User: The target is 16S rRNA (guanine(966)-N(2))-methyltransferase RsmD from Acidaminobacter.

Target sequence: MRVIAGSKRGLKLEALEGLETRPTTDRVKEALFNLIQFEIQGSKVLDLFGGSGALGIESLSRGAEHVVFVDQSRASARVIARNLERAKFQDAAKILTQDWMAALSQLENSEFDLVFVDPPYNAALETLVLEKLDLFNLLSEDAIVVIEHPASRALPETVSGYSFLKSRHYGITALSLYRRHMNDNSNLPG

Starting minibinder sequence: GEKMKKYYVRLVYEKNGKRYRVRVIIDATNVDDDDLALFRDAFEEYKDEAIEEGKSIEEIVDEILKFALEERGKIDYRFRLEIKELK

The predicted pose of the binder on its target:
Amino acid sequence: MRVIAGSKRGLKLEALEGLETRPTTDRVKEALFNLIQFEIQGSKVLDLFGGSGALGIESLSRGAEHVVFVDQSRASARVIARNLERAKFQDAAKILTQDWMAALSQLENSEFDLVFVDPPYNAALETLVLEKLDLFNLLSEDAIVVIEHPASRALPETVSGYSFLKSRHYGITALSLYRRHMNDNSNLPG
Amino acid sequence: GEKMKKYYVRLVYEKNGKRYRVRVIIDATNVDDDDLALFRDAFEEYKDEAIEEGKSIEEIVDEILKFALEERGKIDYRFRLEIKELK
């Protein structure tokens, strides 16, 4: 797989062993980053369930300020670290080799602008992750949360503290986007 | 009438050795992704020169929105800024 755009466009990334047969395609990644293209510059990014680091590294290539990667797998953490070194992004990233809940507790009061959530397929963690991001005060005002999930499982459009933005289907995979809102006066009188 | 929509563009700039991010919030009736991309790209090209000339970030955003939108006939919009220092 490769970095699609930005300062590291075309850089080849190492895939996590045993997962190279089911990657998020370059087309799905390109479509995702088109959806969020205006939110990336200067952003603080959390790549929760980081895998090979593809989404977080793409964010850095496109101008994100900093990425925290979380994955409890040591194998994933090593792949992420090697890919960060190849991209020369080590100084803009942090890797937490921890369970996602423990990592969120450790990150309390961080102000992430963009969060990628790709939990294990069989877990119904999507709304729990949204709740815990809010509980630990991890999101900046108007942050975007991107959830990758099976297309067969629709996610709720009503989640306290979030506005549902959209859902997009790419075969058996879906992306659902939520915006965190706190003191949002986005509908100003004309 | 046409319904106002909100658009968000996140940008970065440096002033006096400090780095800032600005979120530009645009209420408009006739704006698309090509317009927003033109605005973002023009801001990135122009920002450092305009800051050195002493312009405020609001003045810079206003001038570039005029270029990206009004000069192309898209005059029904307003904007506001949310600024935060990057540490």

Reply: All structures and binding outcomes here are computational predictions, and none has been measured.

User: Is any binding penalty predicted from Arg78→Trp in the binder?

Reply: None, and no bonus either. Neither side chain makes lasting contact with the target from this strand position. Elsewhere, binder Tyr8 meets target Asp142 and binder Arg40 meets target Phe38, without evident benefit. The starting sequence remains the working design.

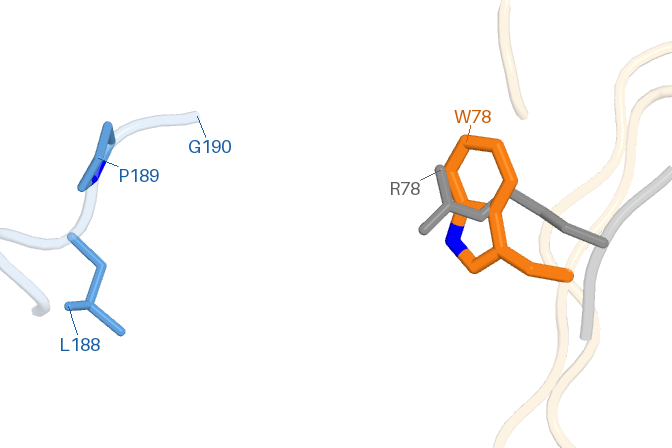
Arg78→Trp near target Leu188, Pro189 and Gly190, with the old side chain gray, the new one orange and target residues blue. Only one of the repeated predictions is pictured each time, with dashes for its possible hydrogen bonds; only those that persist from model to model count as bonds in the text.

User: Is the modelled interaction likely to be reinforced by Leu36→Phe?

Reply: No, likely undermined. Both residues rest against target Phe38 from the binder's first helix. Pairing two aromatic rings can be favorable, but the larger side chain may fit this spot poorly. Leu36 stays.

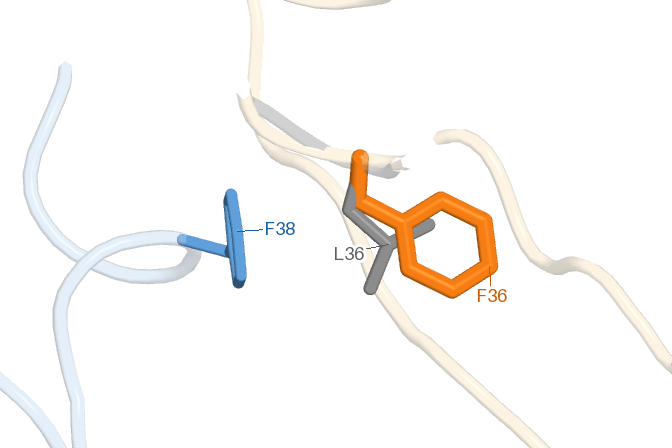
Leu36→Phe beside target Phe38.

User: What happens to predicted affinity with Val12→Leu?

Reply: It falls, so Val12 stays. Valine, on the binder's first strand, lies against target Gln41, while leucine also reaches Gly42. The extra length may crowd that target loop, and leucine is also less suited to strands than valine.

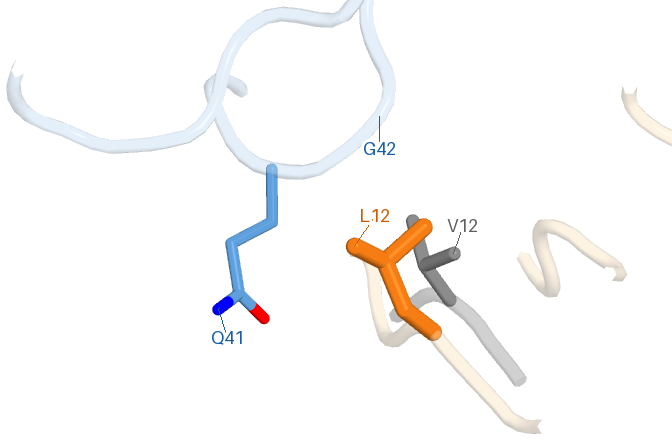
Val12→Leu beside target Gln41 and Gly42.

User: Is the Asp27→Leu variant expected to bind less or more avidly than the working design?

Reply: About equally, and the edit is set aside. This position on the second strand has no persistent target contact with either residue, so the new hydrophobic surface finds no partner.

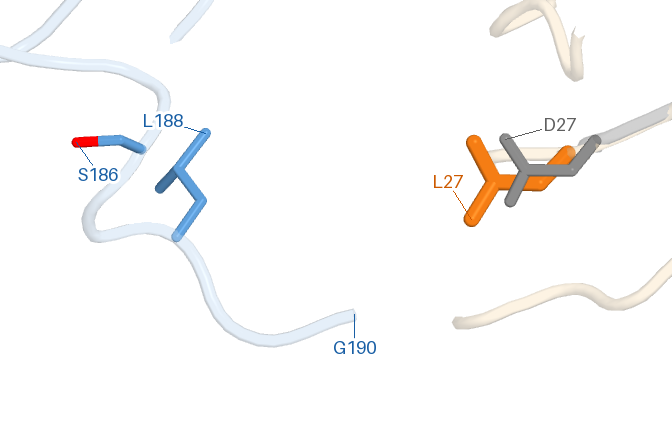
Asp27→Leu near target Ser186, Leu188 and Gly190.

User: Does Glu82→Ala carry a predicted binding penalty?

Reply: No, it's a bonus, and Ala82 enters the working design. Neither residue steadily touches the target from the third strand, but binder Arg23 gains a salt bridge to target Glu141. Removing a negative charge near target Glu141 and Asp142 may ease repulsion or free that arginine. The Tyr8 and Arg40 contacts seen with Arg78→Trp also appear, though they brought no gain there.

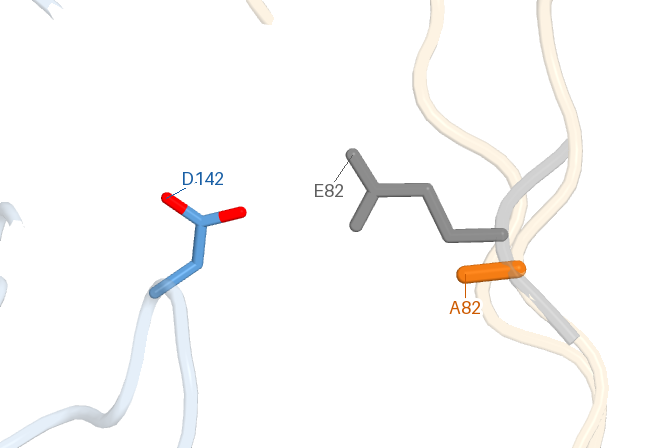
Glu82→Ala near target Asp142.

User: Is Ala82→Lys likely to reinforce the modelled interaction?

Reply: No, it is likely left as is, and Ala82 stays. Lysine reaches target Glu141 and forms a salt bridge that alanine cannot. Since they fare alike, losing the glutamate seems to matter more than adding a positive charge.

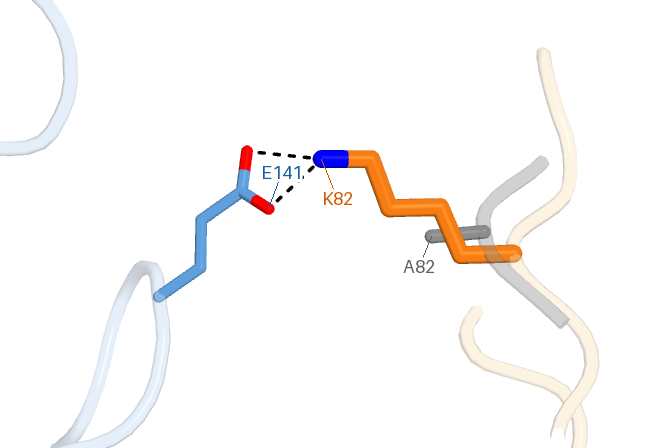
Ala82→Lys beside target Glu141.

User: What happens to computed affinity when Glu45→Lys is introduced?

Reply: It holds steady, so Glu45 stays. This helix position lies away from the target with either residue, which probably explains why reversing its charge does so little.

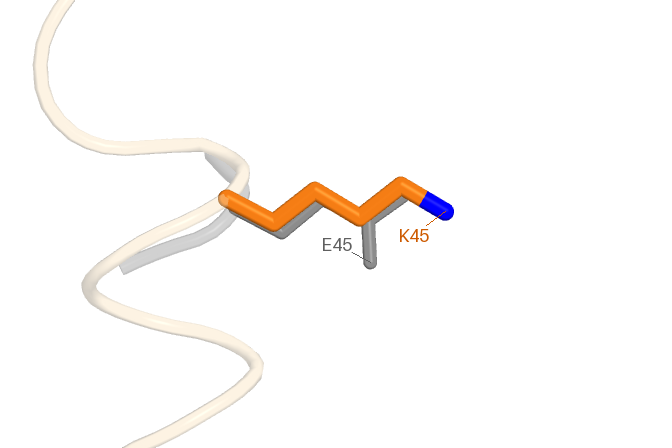
Glu45→Lys, with no target residue close enough to show.

User: With Ala82 in place, is the Leu36→Phe variant predicted to bind less or more avidly than the working design?

Reply: Less avidly, and Leu36 is retained. Phenylalanine again takes leucine's place against target Phe38, and this time binder Arg40 loses its contact with that ring. Setbacks in both backgrounds suggest that room here is limited.

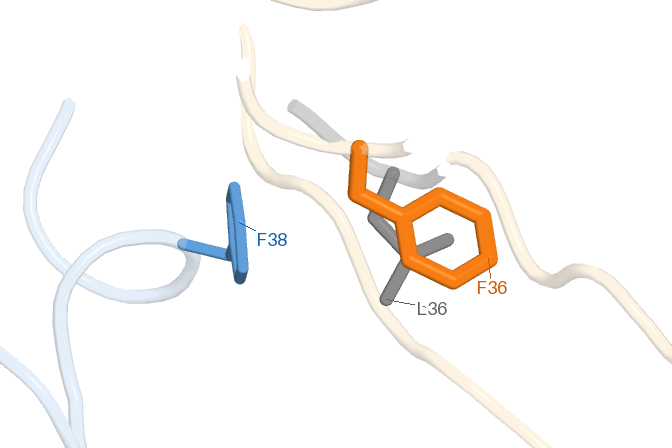
Leu36→Phe against target Phe38 in the Ala82 background.

User: Any predicted binding penalty from Asp27→Lys?

Reply: None, and no bonus either, so Asp27 stays. Like aspartate and leucine, lysine finds no regular partner on the target. The position appears indifferent to charge.

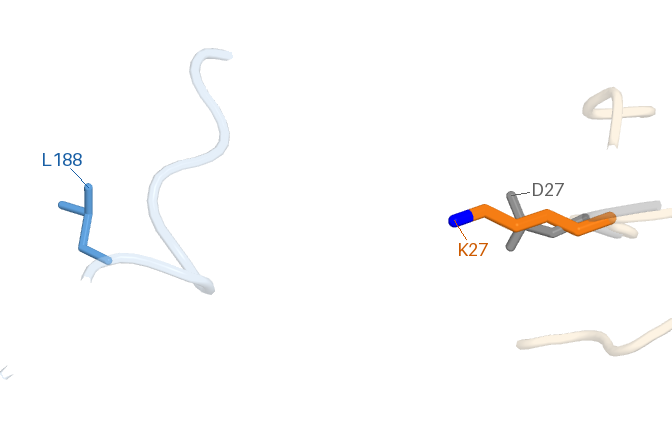
Asp27→Lys near target Leu188.

User: Is the modelled interaction likely to be strengthened by Arg21→Gln?

Reply: Yes, greatly, and Gln21 joins the working design. Arginine, on the second strand, forms a salt bridge with target Asp113. Glutamine instead hydrogen-bonds to Asp113 and to the backbone of target Gly42. Binder Arg10 also gains contact with target Ser43, and binder Lys84 switches its salt bridge from target Glu111 to Asp113. A smaller, neutral residue may let these positive neighbors settle better around Asp113.

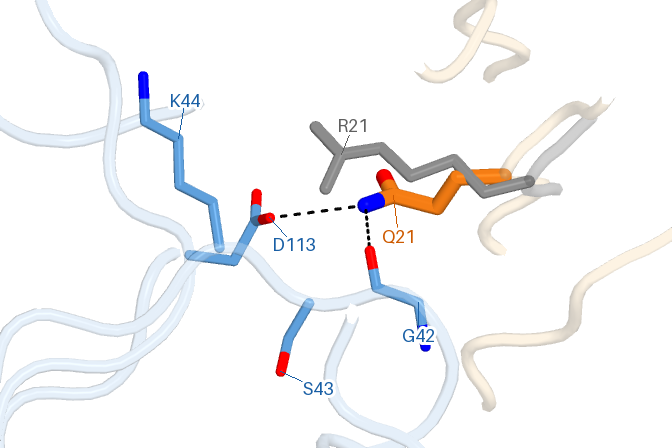
Arg21→Gln among target Gly42, Ser43, Lys44 and Asp113.

User: What does Arg19→Ile do to predicted affinity?

Reply: Affinity falls, so Arg19 stays. Arginine reaches from the second strand to form a salt bridge with target Glu65. Isoleucine, short and uncharged, makes no stable target contact, and the missing charge pair is the likely cost.

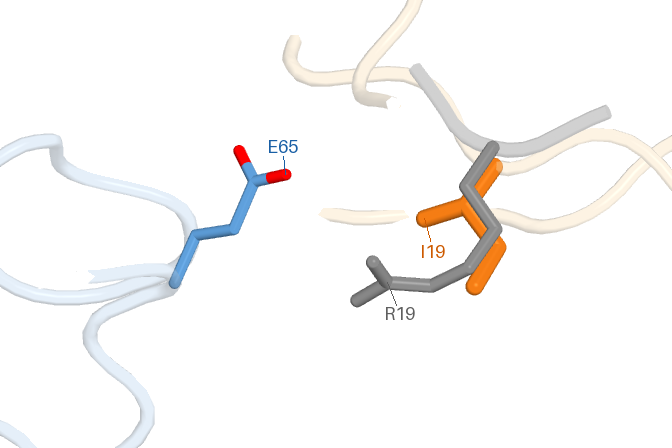
Arg19→Ile near target Glu65.

User: Should we expect the Ala37→Gly variant to bind less or more avidly than the working design?

Reply: About equally in the predictions, and Ala37 is kept. Alanine's methyl group sits against target Phe38, whereas glycine only grazes the ring. That small contact from the helix seems dispensable.

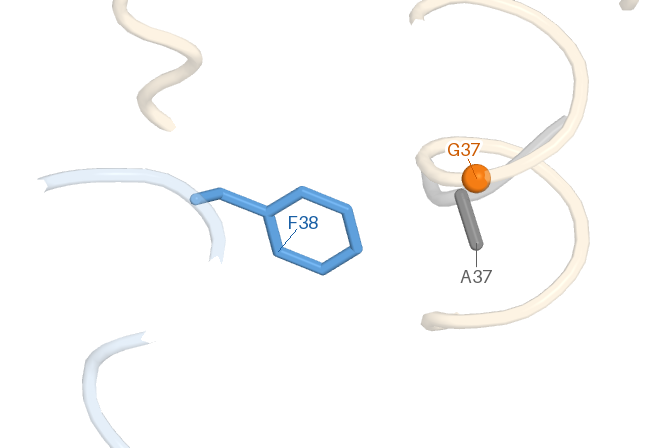
Ala37→Gly beside target Phe38.

User: Is there a computed binding penalty from Val12→His?

Reply: Yes, a large one, so Val12 stays. Like leucine, histidine extends past valine's contact with target Gln41 to touch Gly42. Both larger residues do worse, suggesting a tight space where a rigid, polar ring is especially awkward.

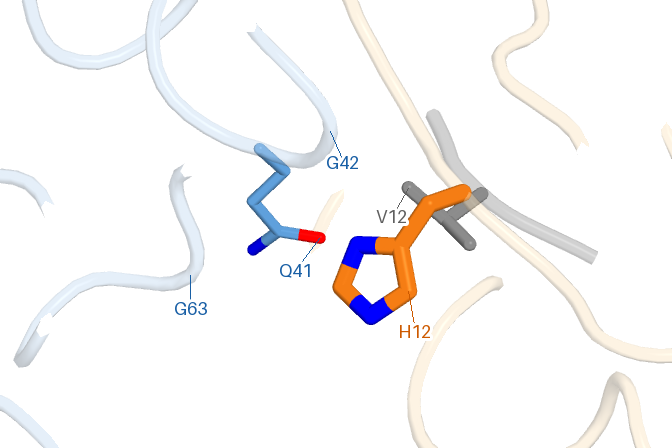
Val12→His near target Gln41, Gly42 and Gly63.

User: Is Arg10→Lys likely to reinforce the predicted interaction?

Reply: No, likely undermine it, and Arg10 stays. From the first strand, arginine bridges target Glu39 and Asp113, hydrogen-bonds to the Glu39 backbone and touches Gln41 and Ser43. Lysine keeps only the Glu39 salt bridge and packing, plus the backbone-to-backbone hydrogen bond with target Phe38. Binder Gln21 also shifts from Asp113 toward Gln41. Arginine's broad guanidinium group can probably serve several partners in a way that a single amine cannot.

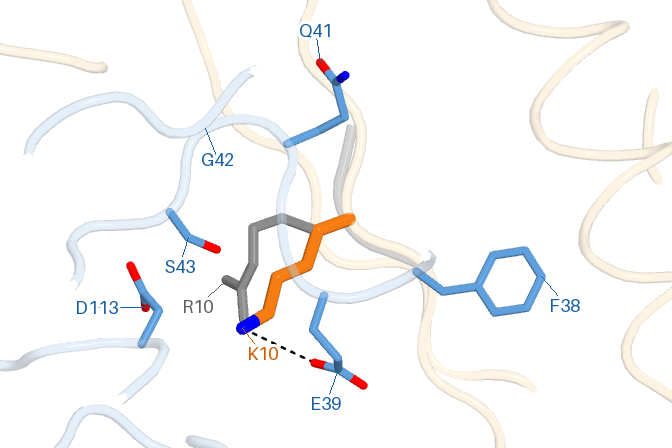
Arg10→Lys among target Phe38, Glu39, Gln41, Gly42, Ser43 and Asp113.

User: What happens to expected affinity with Arg19→Lys?

Reply: It holds steady, and Arg19 is retained. Lysine lies against target Glu65 and preserves the salt bridge. Together with the isoleucine result, this suggests that either long, positive side chain will serve.

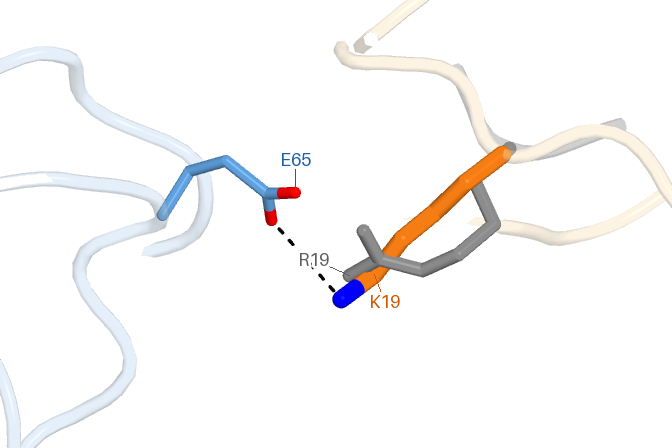
Arg19→Lys beside target Glu65.

User: Is the Leu36→Ile variant predicted to bind less or more avidly than the working design?

Reply: About equally, so Leu36 stays. Isoleucine maintains the contact with target Phe38, while target Glu39 loses its salt bridge to binder Arg10 and gains contact with binder Tyr8. A hydrophobic residue of leucine's size seems to fit where phenylalanine struggles.

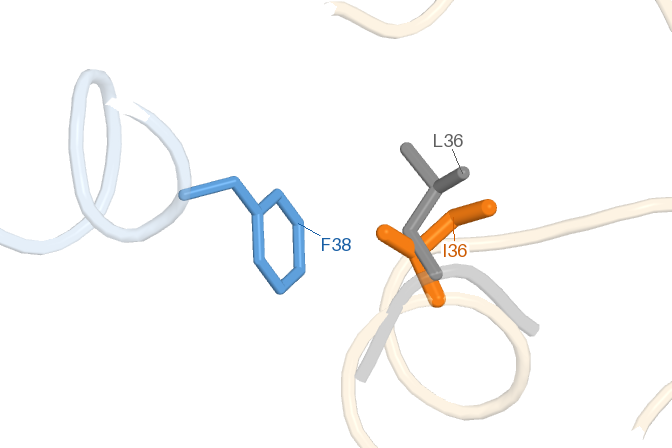
Leu36→Ile beside target Phe38.

User: Any modelled binding penalty from Gln21→Val?

Reply: None, and no bonus either, so Gln21 stays. Valine gives up the hydrogen bonds to target Gly42 and Asp113 and merely brushes Gln41. Binder Arg10 trades its polar bonds with target Glu39 for backbone hydrogen bonds to Gln41 and Gly42, and binder Lys84 loses its Asp113 salt bridge. The earlier gain may therefore owe more to removing arginine than to glutamine's own bonds, though Arg10 could be compensating.

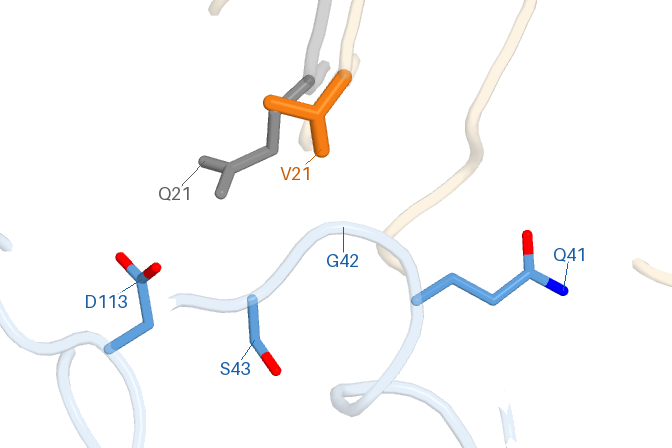
Gln21→Val near target Gln41, Gly42, Ser43 and Asp113.

User: Is the computed interaction likely to be reinforced by Leu86→Lys?

Reply: No, likely undermined, and severely, so Leu86 stays. Leucine, in the binder's tail, rests against target Glu65. Lysine keeps that contact and adds a salt bridge, but binder Gln21 and Lys84 both lose their bonds to target Asp113, with Lys84 returning to Glu111. Lysine may compete with binder Arg19 or remove useful hydrophobic packing, but the contacts don't fully explain so large a drop.

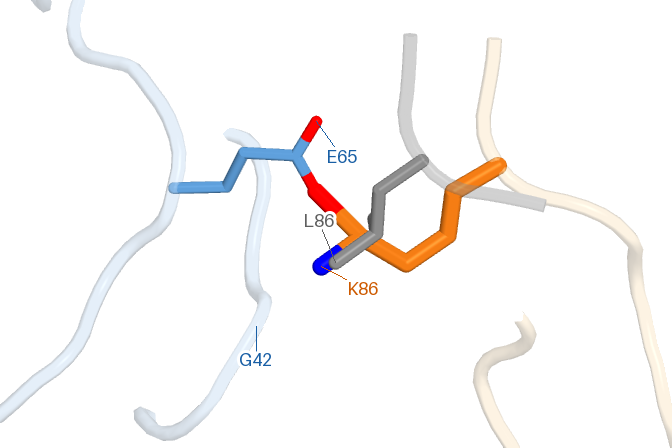
Leu86→Lys near target Gly42 and Glu65.

User: Which design comes out best overall?

Reply: The one carrying Glu82→Ala and Arg21→Gln. It is predicted to bind far better than the start, and its interface is modelled with confidence.

Final sequence: GEKMKKYYVRLVYEKNGKRYQVRVIIDATNVDDDDLALFRDAFEEYKDEAIEEGKSIEEIVDEILKFALEERGKIDYRFRLAIKELK

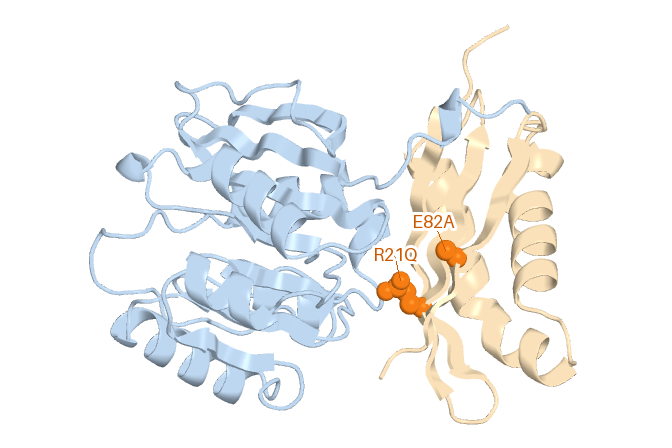
The final complex, with the target pale blue, the binder pale orange and side chains that differ from the start as orange spheres.

User: What does this target want from a binder?

Reply: The predictions favor well-placed positive charges facing its acidic residues, and modest hydrophobic side chains elsewhere. Binder position 10 favors arginine, which spans target Glu39 and Asp113, while position 19 takes arginine or lysine for target Glu65. Binder Arg23 pairs with target Glu141 and Asp142, Lys84 with Asp113, and Tyr8 lies against Asp142 and Arg179, though none of these three is tested by an edit.

Target Phe38 is surrounded by binder Asp33, Leu36, Ala37 and Arg40, with leucine or isoleucine preferred at 36. Compact valine suits position 12 against target Gln41, and leucine suits 86 against Glu65. Position 21 does well with neutral glutamine or valine, and 82 with alanine or lysine. Binder positions 27, 45 and 78 tolerate the edits tried.

The predictions disfavor extra bulk at 12 and 36, isoleucine at 19, glutamate at 82, arginine at 21 and lysine at 10 or 86. An added salt bridge does not by itself improve predicted binding, so each charge is best judged by its effect on its neighbors.